# Reading a minibinder's interface with S-adenosylmethionine decarboxylase

The surface to be covered is a set of β-strands and their adjoining loops on S-adenosylmethionine decarboxylase from the DPANN group.

The target, possibly one domain of the enzyme: MKNSWKFGQSCSIDLHGCDHELMKDPAAMKAYVRGLCSEIRMKRYGPTIVERLGKGKYRGYSLMQLIHTSTIIAHFDEKVDRAFIDLISVKEYSPRHVAEFSRKFFRARKARIKSFDRI

The starting binder, a helical protein of 86 residues: MPTVEELASRLEKAAAEFRAVFEAAKSILSPKLLGKFQKAFDFLMSIYASLDPEEAPKEVVNLQNIVDALIKMIRHLVKVDELDNN

This is the structural model for those sequences.
């Protein structure tokens, strides 16, 4: 059986039961990106973009960070204390490591993870 | 193993998809937010225009991955706007 060619990995993380104040804190979200990039040894490219969007139960912050090898995007639901985080990278990383770092940073009760190789 | 030609084709298809999604989003998202996406996309395309895919195939893959992420973010924001306004 031939090995698959691999161009990188996508990782999606759903955090539930996050710290309510952190879900409303764009400075903490920027700090999360700095911390995550340090944890997985990736260098950010340009500023961390964080925008507060939506109304009612969908109101929250959306985040994007370009990285030389990767991209991080996220959405933080301030009403229900939930975060959705995607990392796509051509550089190796551990989805489990990223998920645990993210869960701890936002003090989430639960993290759900999906990942797959890009080919 | 994808060829360099196939990698370039994948990026060009992703770029075409970005342009279509961006155009559809113009009536939905604010000009300020659209401007940020436009700047990011233009920057990525300028990188592509200046590289040699045969010398930098991983960079071509990285650019495609970033364009895919921009598309995903626009679609997400459009969906949030629709739910908030309906």
């Amino acid at each position: 059986m031939k090995n698959s060619w691999k161009f990188g990995q996508s990782c999606s993380i759903d955090l539930h039961g996050c710290d309510h104040e952190l879900m409303k804190d764009p400075a903490a979200m920027k700090a999360y990106v700095r911390g995550l990039c340090s944890e997985i040894r990736m260098k950010r490219y340009g500023p961390t973009i964080v925008e507060r969007l939506g109304k009612g139960k969908y109101r929250g912050y959306s985040l994007m960070q370009l990285i030389h090898t990767s991209t991080i995007i996220a959405h933080f639901d301030e009403k229900v204390d939930r975060a959705f985080i995607d990392l796509i990278s051509v550089k190796e990383y551990s989805p489990r490591h990223v998920a645990e770092f993210s869960r701890k940073f936002f003090r989430a009760r639960k993290a759900r993870i999906k990942s797959f190789d890009r080919i | 193993m994808p060829t360099v030609e196939e990698l370039a084709s994948r990026l060009e298809k992703a770029a075409a998809e970005f342009r279509a999604v961006f155009e559809a989003a113009k009536s939905i998202l604010s000009p300020k937010l659209l401007g940020k996406f436009q700047k990011a996309f233009d920057f990525l395309m300028s990188i592509y225009a200046s590289l040699d895919p045969e010398e930098a195939p991983k960079e071509v893959v990285n650019l495609q991955n970033i364009v895919d992420a921009l598309i995903k973010m626009i679609r997400h924001l459009v969906k949030v706007d629709e739910l908030d306004n309906n």

Every structure and binding outcome here comes from computation, and nothing is measured. Each mutant is built on the best design so far, the working design, and judged against it.

## 1. p.Leu77Lys/p.Asp84Leu

Problem: The start has no reliable placement on the target, so its contacts are unknown. Were it to carry these two helix 3 edits, how would it fare?

Solution: Worse, by prediction, so the start stays. The mutant cannot be placed either, leaving no contacts to explain why.

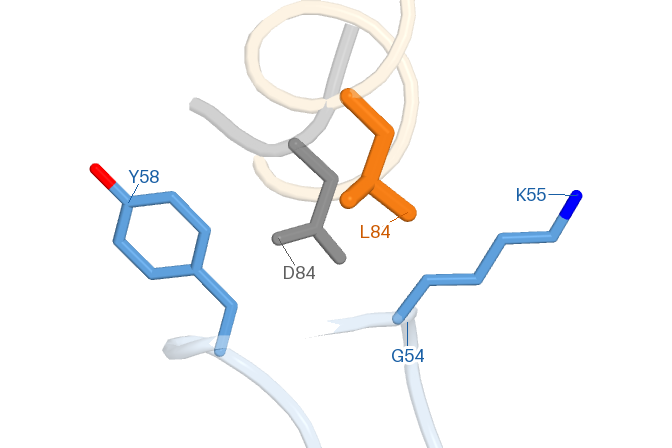
Binder edit p.Asp84Leu near target Gly54, Lys55 and Tyr58, with the old side chain gray, the new one orange and target residues blue. Dashes in these pictures mark polar contacts in a single prediction; the text counts only contacts that most of the models share.

## 2. p.Met1Leu/p.Val61Ile

Problem: Are conservative edits at the binder's N-terminus and in helix 3, where the old contacts are unknown, likely to strengthen binding?

Solution: No, the prediction is neutral, and neither is kept. Leu1 rests on target Trp5 and Ile61 on target Phe7. Trading similar hydrophobic groups presumably changes little.

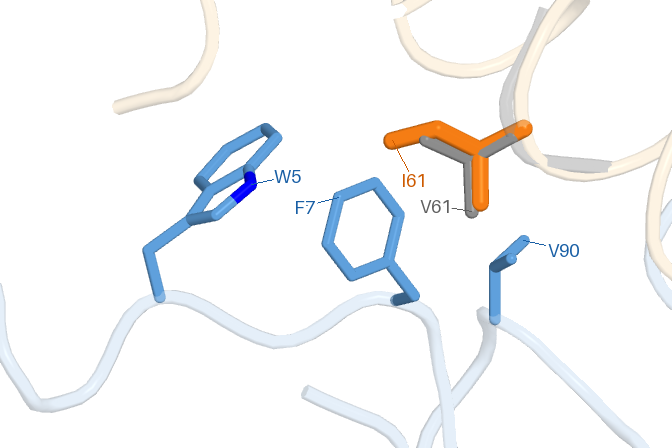
Edit p.Val61Ile with target Trp5, Phe7 and Val90.

## 3. p.Asn62Leu

Problem: Binder Asn62, in helix 3, has no assignable partners. What is leucine likely to do to binding?

Solution: It is predicted to diminish it, so asparagine stays. The polar amide may matter, but the mutant offers no dependable complex to inspect.

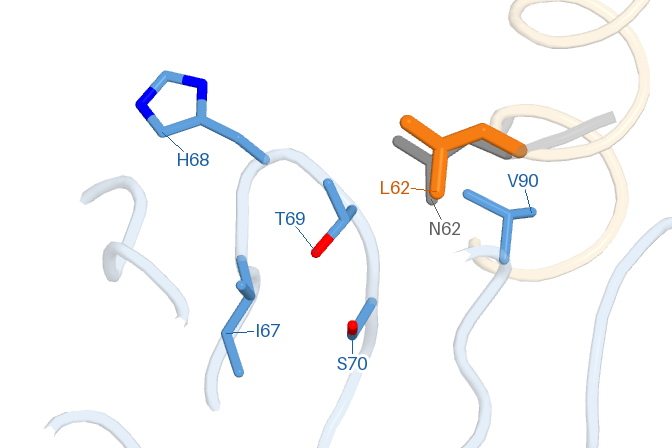
Edit p.Asn62Leu with target His68, Thr69 and Ser70.

## 4. p.Phe43Asp/p.Asp81Glu/p.Asp84Ser

Problem: With the old contacts still unknown, would one edit in helix 2 and two late in helix 3 make binding worse or better?

Solution: Far better in the model, and this becomes the working design. Asp43 hydrogen-bonds to target Tyr45. Glu81 lies against target Leu53 and bonds to the Gly54 backbone, while Ser84 bonds to the backbone of target Lys55. These bonds may anchor the helix end, though no edit earns the credit alone.

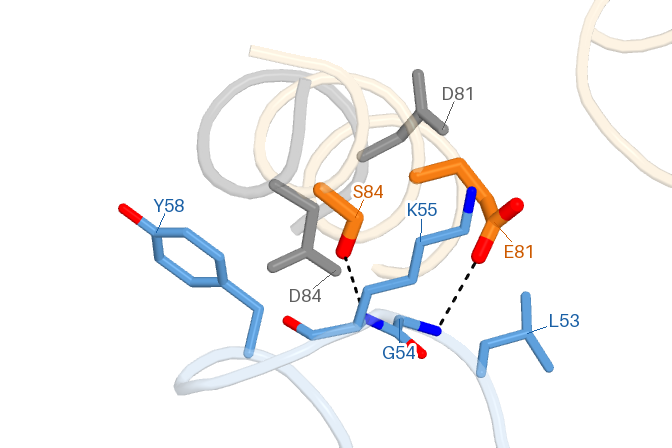
Edits p.Asp81Glu/p.Asp84Ser with target Leu53, Gly54 and Lys55.

## 5. p.Leu33Tyr

Problem: Leu33, in helix 2, touches target Glu51 and Leu53. How would the binder fare with tyrosine there?

Solution: Far worse, as computed, so leucine remains. Tyr33 keeps both partners, but binder Phe37 leaves target Ile49 and binder Asp43 leaves target Tyr45. The larger, hydroxyl-bearing side chain may displace helix 2.

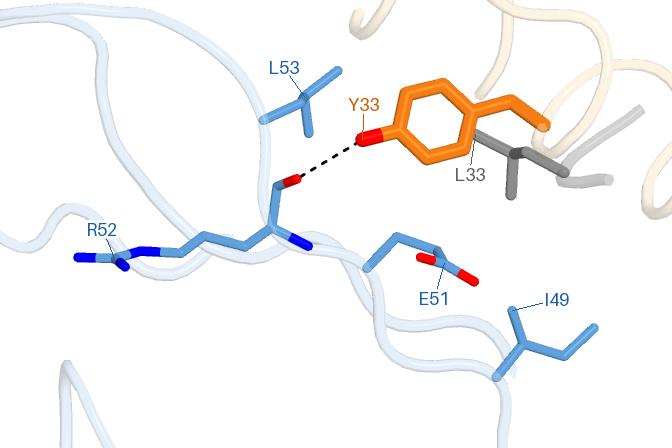
Edit p.Leu33Tyr with target Ile49, Glu51 and Leu53.

## 6. p.Leu33Ile/p.Asn65Asp/p.Ala69Ser

Problem: Binder Leu33 sits as before. In helix 3, Asn65 touches target Ile88 and hydrogen-bonds to Arg118, while Ala69 meets target Thr71. Is this trio likely to strengthen binding?

Solution: No, predicted binding falls sharply, and the mutant is dropped. Ile33 keeps leucine's partners, Asp65 forms a salt bridge with target Arg118, and Ser69 hydrogen-bonds to target Thr71. Burying polar groups may cost more than these bonds repay, but the edits cannot be separated.

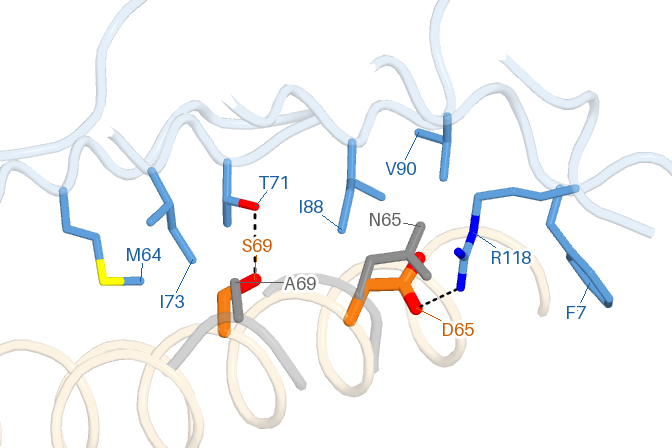
Edits p.Asn65Asp/p.Ala69Ser with target Thr71, Ile88 and Arg118.

## 7. p.Ile66Lys

Problem: Binder Ile66, in helix 3, leans on target Leu66. What is lysine likely to do to binding?

Solution: It is expected to enhance it, and joins the working design. Lys66 retains that contact, reaches target Thr71 and hydrogen-bonds to the backbone of target Ile67 and His68. Its hydrocarbon stem probably preserves packing while its amine satisfies backbone carbonyls.

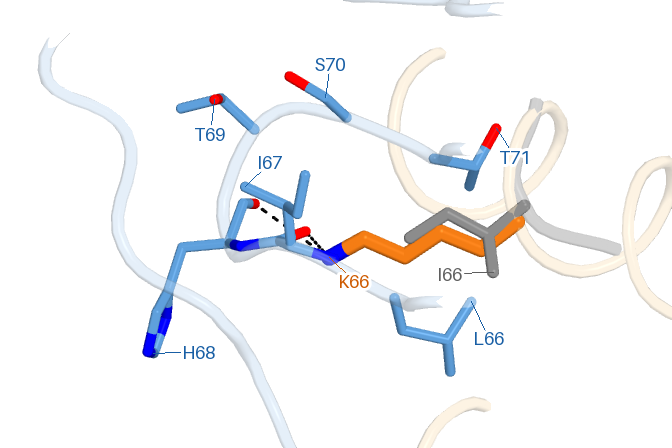
Edit p.Ile66Lys with target Leu66, Ile67 and His68.

## 8. p.Ala69Met/p.Met73Phe

Problem: In helix 3, Ala69 now touches target Thr71 and Ile73, and Met73 covers target Ser62, Leu63, Met64, Ile73 and His75. Would these larger residues make binding worse or better?

Solution: Better, by prediction, and both carry forward. Met69 extends its reach to target Asp86, Leu87 and Ile88, while Phe73 keeps the old partners. Fuller hydrophobic packing across the strands is a plausible reason.

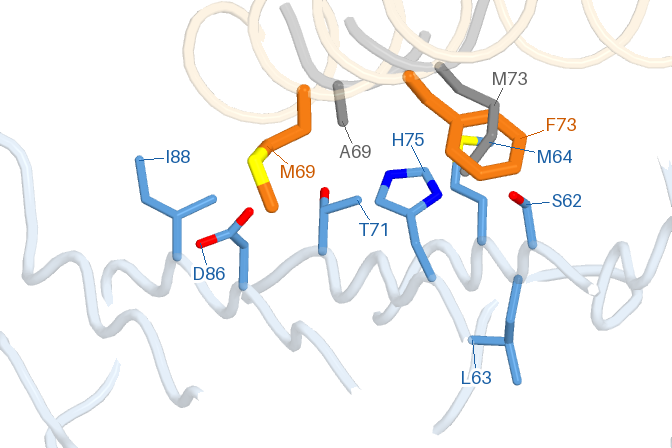
Edits p.Ala69Met/p.Met73Phe with target Met64, Thr71, His75 and Ile88.

## 9. p.Met69Ile

Problem: Met69 spans target Thr71, Ile73 and Asp86 through Ile88. Were the binder to carry isoleucine instead, how would it fare?

Solution: Worse in the model, so methionine stays. Ile69 picks up target Met64 but loses Asp86 through Ile88, and binder Asn65 loses its hydrogen bonds. A shorter, branched chain apparently lacks the reach.

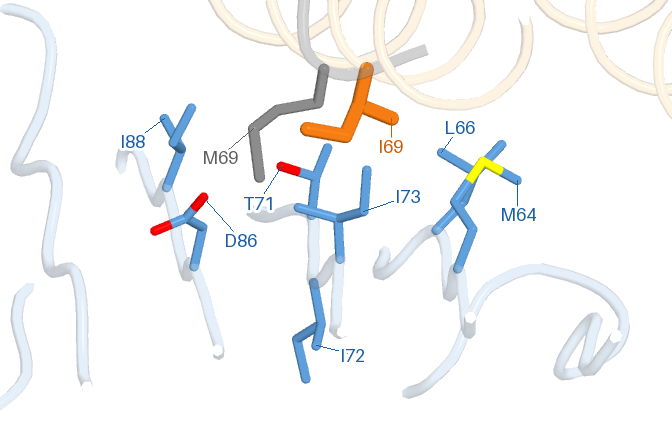
Edit p.Met69Ile with target Met64, Asp86 and Ile88.

## 10. p.Asp43Gly

Problem: Asp43, in helix 2, rests against target Tyr45. Is glycine likely to strengthen binding?

Solution: No, computed binding is about the same, and Asp43 remains. Gly43 makes no lasting contact, suggesting that mutant 4 owes its gain to the other edits or to removing phenylalanine.

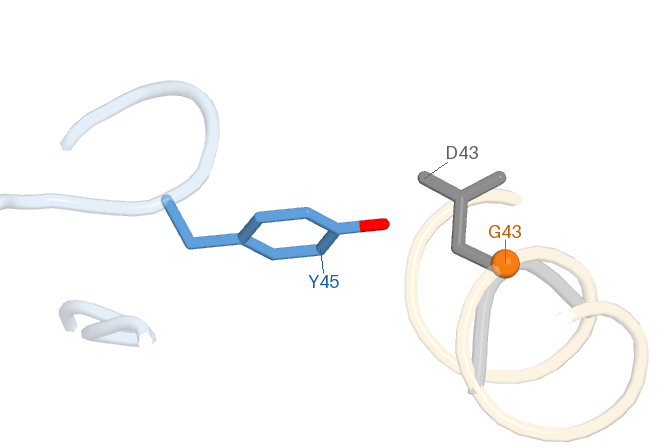
Edit p.Asp43Gly with target Tyr45.

## 11. p.Phe73Met/p.Ser84Ile

Problem: Binder Phe73 covers target Ser62 through Met64, Ile73 and His75, and Ser84 bonds to the backbone of target Lys55. What are these edits likely to do?

Solution: They diminish predicted binding and are discarded. Met73 misses target His75, and Ile84 stays against the loop but has no hydroxyl to make the bond. Either loss could be responsible.

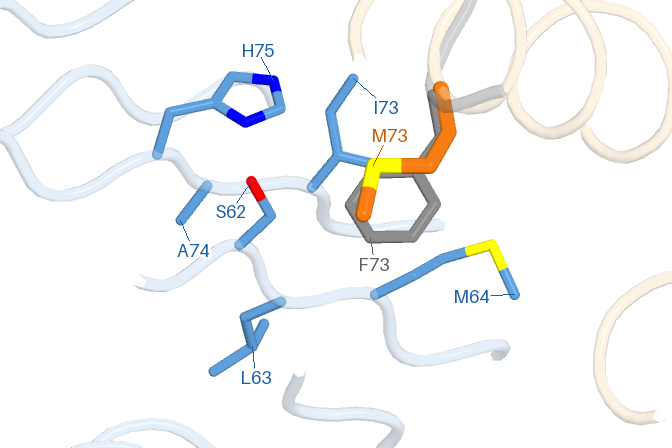
Edit p.Phe73Met with target Met64, Ile73 and His75.

## 12. p.Leu33His/p.Leu70Trp

Problem: Binder Leu33 now touches target Glu51, and Leu70, in helix 3, meets target Met64. Would rings at both positions make binding worse or better?

Solution: Worse, as modelled, so both leucines stay. His33 hydrogen-bonds to target Glu51 and Trp70 reaches target Ile49, but binder Lys36 and Phe37 lose their hold on Ile49. The rings may crowd helix 2.

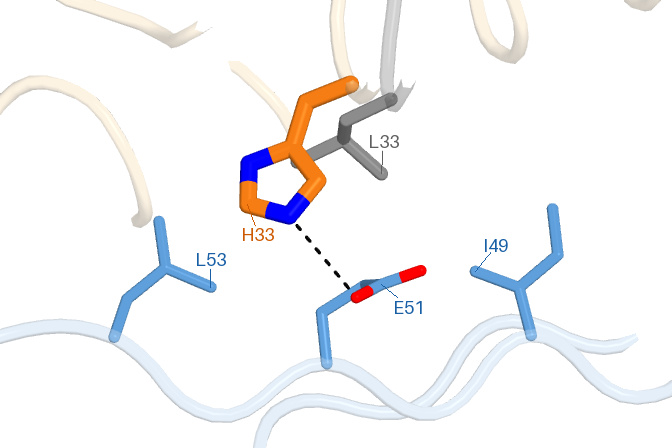
Edit p.Leu33His with target Ile49, Glu51 and Leu53.

## 13. p.Ala40Val

Problem: Ala40, in helix 2, only grazes target Leu66. How would a binder with valine compare?

Solution: It is predicted to be on par, and is not adopted. Val40 settles against target Leu66 while binder Lys36 and Phe37 leave target Ile49, perhaps an even trade.

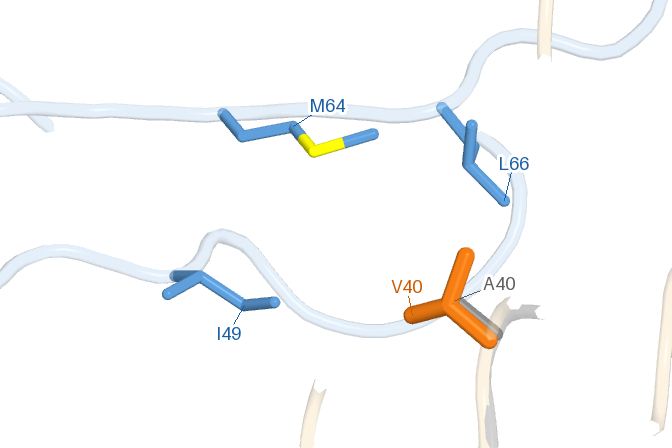
Edit p.Ala40Val with target Ile49, Met64 and Leu66.

## 14. p.Asn65Met/p.Phe73Val

Problem: Binder Asn65 hydrogen-bonds to target Arg118 and the Phe7 backbone, and binder Phe73 covers its broad strand patch. Is this pair likely to strengthen binding?

Solution: No, the expected effect is neutral, and the working design stands. Met65 lies against target Ile88 and Arg118, while Val73 keeps only target Met64 and Ile73. New packing, including binder Phe37 on target Met64, may offset the losses.

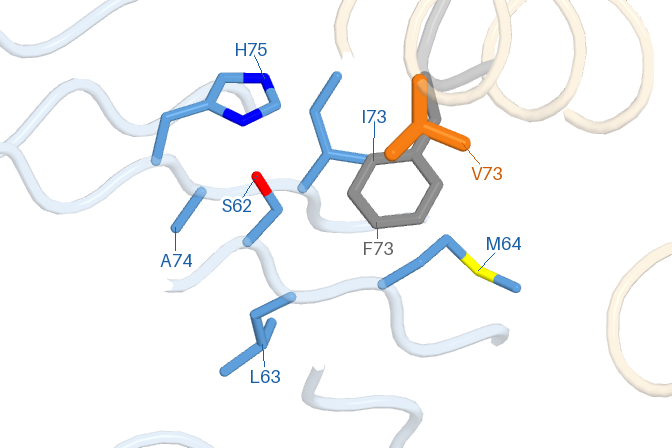
Edit p.Phe73Val with target Met64, Ile73 and His75.

## 15. p.Arg10Val

Problem: Arg10, in helix 1, lies against target Phe7. What is valine likely to do to binding?

Solution: Little or nothing, by prediction, so arginine stays. Val10 has no persistent partner, which suggests this contact is dispensable.

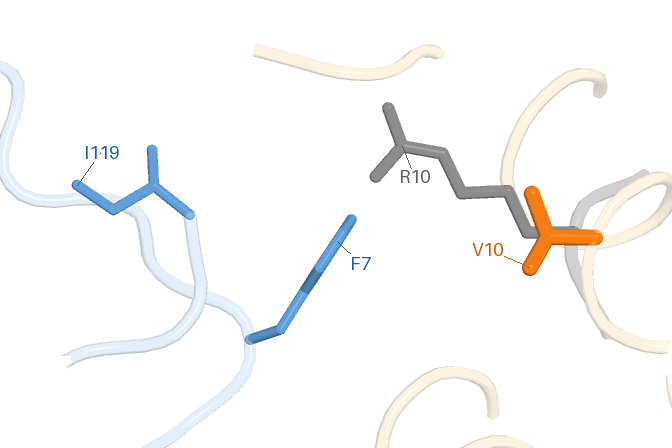
Edit p.Arg10Val with target Phe7 and Ile119.

## 16. p.Leu33Phe/p.Phe37Ile

Problem: In helix 2, Leu33 meets target Glu51 and Phe37 meets target Ile49. Would moving the ring one turn earlier make binding worse or better?

Solution: Neither, in the model, and the pair is left out. Phe33 touches target Ile49, Glu51 and Leu53, while Ile37 scarcely reaches Ile49. A ring at binder position 33 may be tolerable when it is nonpolar or its neighbour shrinks.

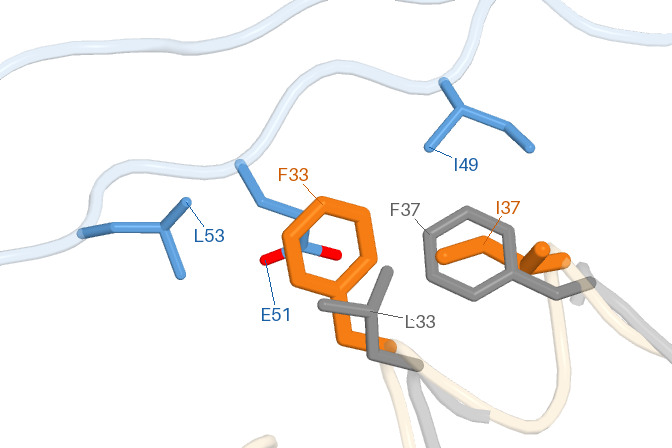
Edits p.Leu33Phe/p.Phe37Ile with target Ile49, Glu51 and Leu53.

## 17. p.Pro2Tyr/p.Asn62His/p.His76Leu

Problem: Pro2, in the binder's opening loop, touches target Trp5 and Phe7. In helix 3, Asn62 hydrogen-bonds to the backbone of target His68, and His76 to target His75. How would this mutant fare?

Solution: Far worse, as computed, and it is set aside. Tyr2 gains a backbone hydrogen bond to target Trp5, but His62 and Leu76 keep only their packing. The lost bonds may explain the fall, consistent with mutant 3, though no edit is isolated here.

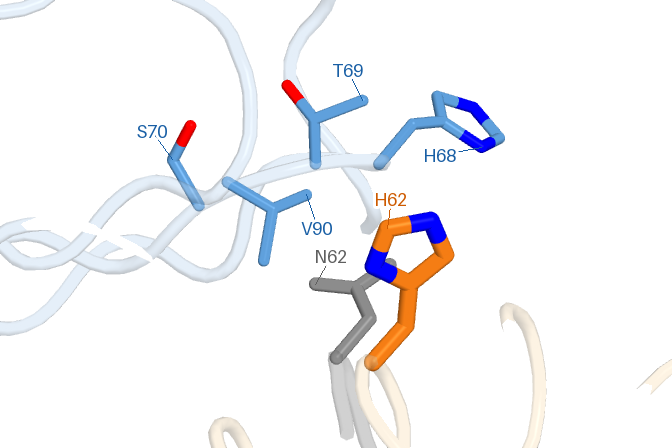
Edit p.Asn62His with target His68, Thr69 and Val90.

## What this target wants

The best design overall is mutant 8, predicted to bind far better than the start. It carries p.Phe43Asp/p.Ile66Lys/p.Ala69Met/p.Met73Phe/p.Asp81Glu/p.Asp84Ser, and its interface is modelled confidently.

Its sequence: MPTVEELASRLEKAAAEFRAVFEAAKSILSPKLLGKFQKAFDDLMSIYASLDPEEAPKEVVNLQNKVDMLIKFIRHLVKVEELSNN

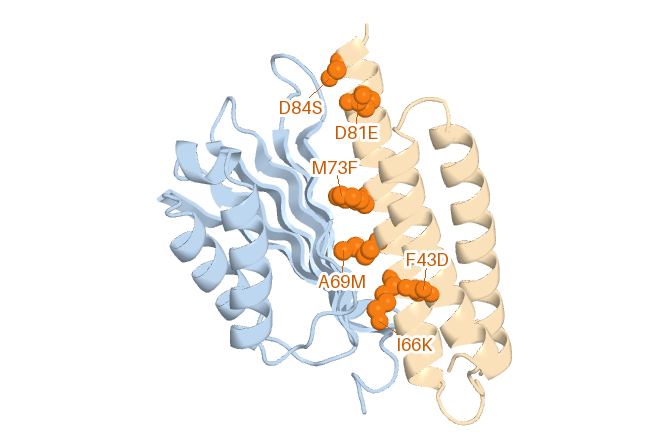
The whole final complex, target pale blue and binder pale orange, with side chains that differ from the start as orange spheres.

The predictions favor an interface carried by helix 3, with hydrophobic side chains across the target's strands. Binder position 69 prefers long, flexible methionine to isoleucine. Leu70 and Phe73 lie alongside, although valine serves at 73 when paired with Met65.

Around that centre, the models favor polar groups that meet the target's backbone: Lys66 and Asn62, each supported by a single edit, and Glu81 and Ser84, tested only in combinations. Binder Asp68 and Lys72 form salt bridges with target Arg118 and Asp86, respectively, but their worth is untested. Binder positions 10, 40 and 43 look more forgiving.

The predictions argue against tyrosine at binder position 33, leucine at 62, and combinations that crowd helix 2 or trade away the hydrogen bonds at 62 and 84. An added contact appears to help only when it outweighs what it displaces.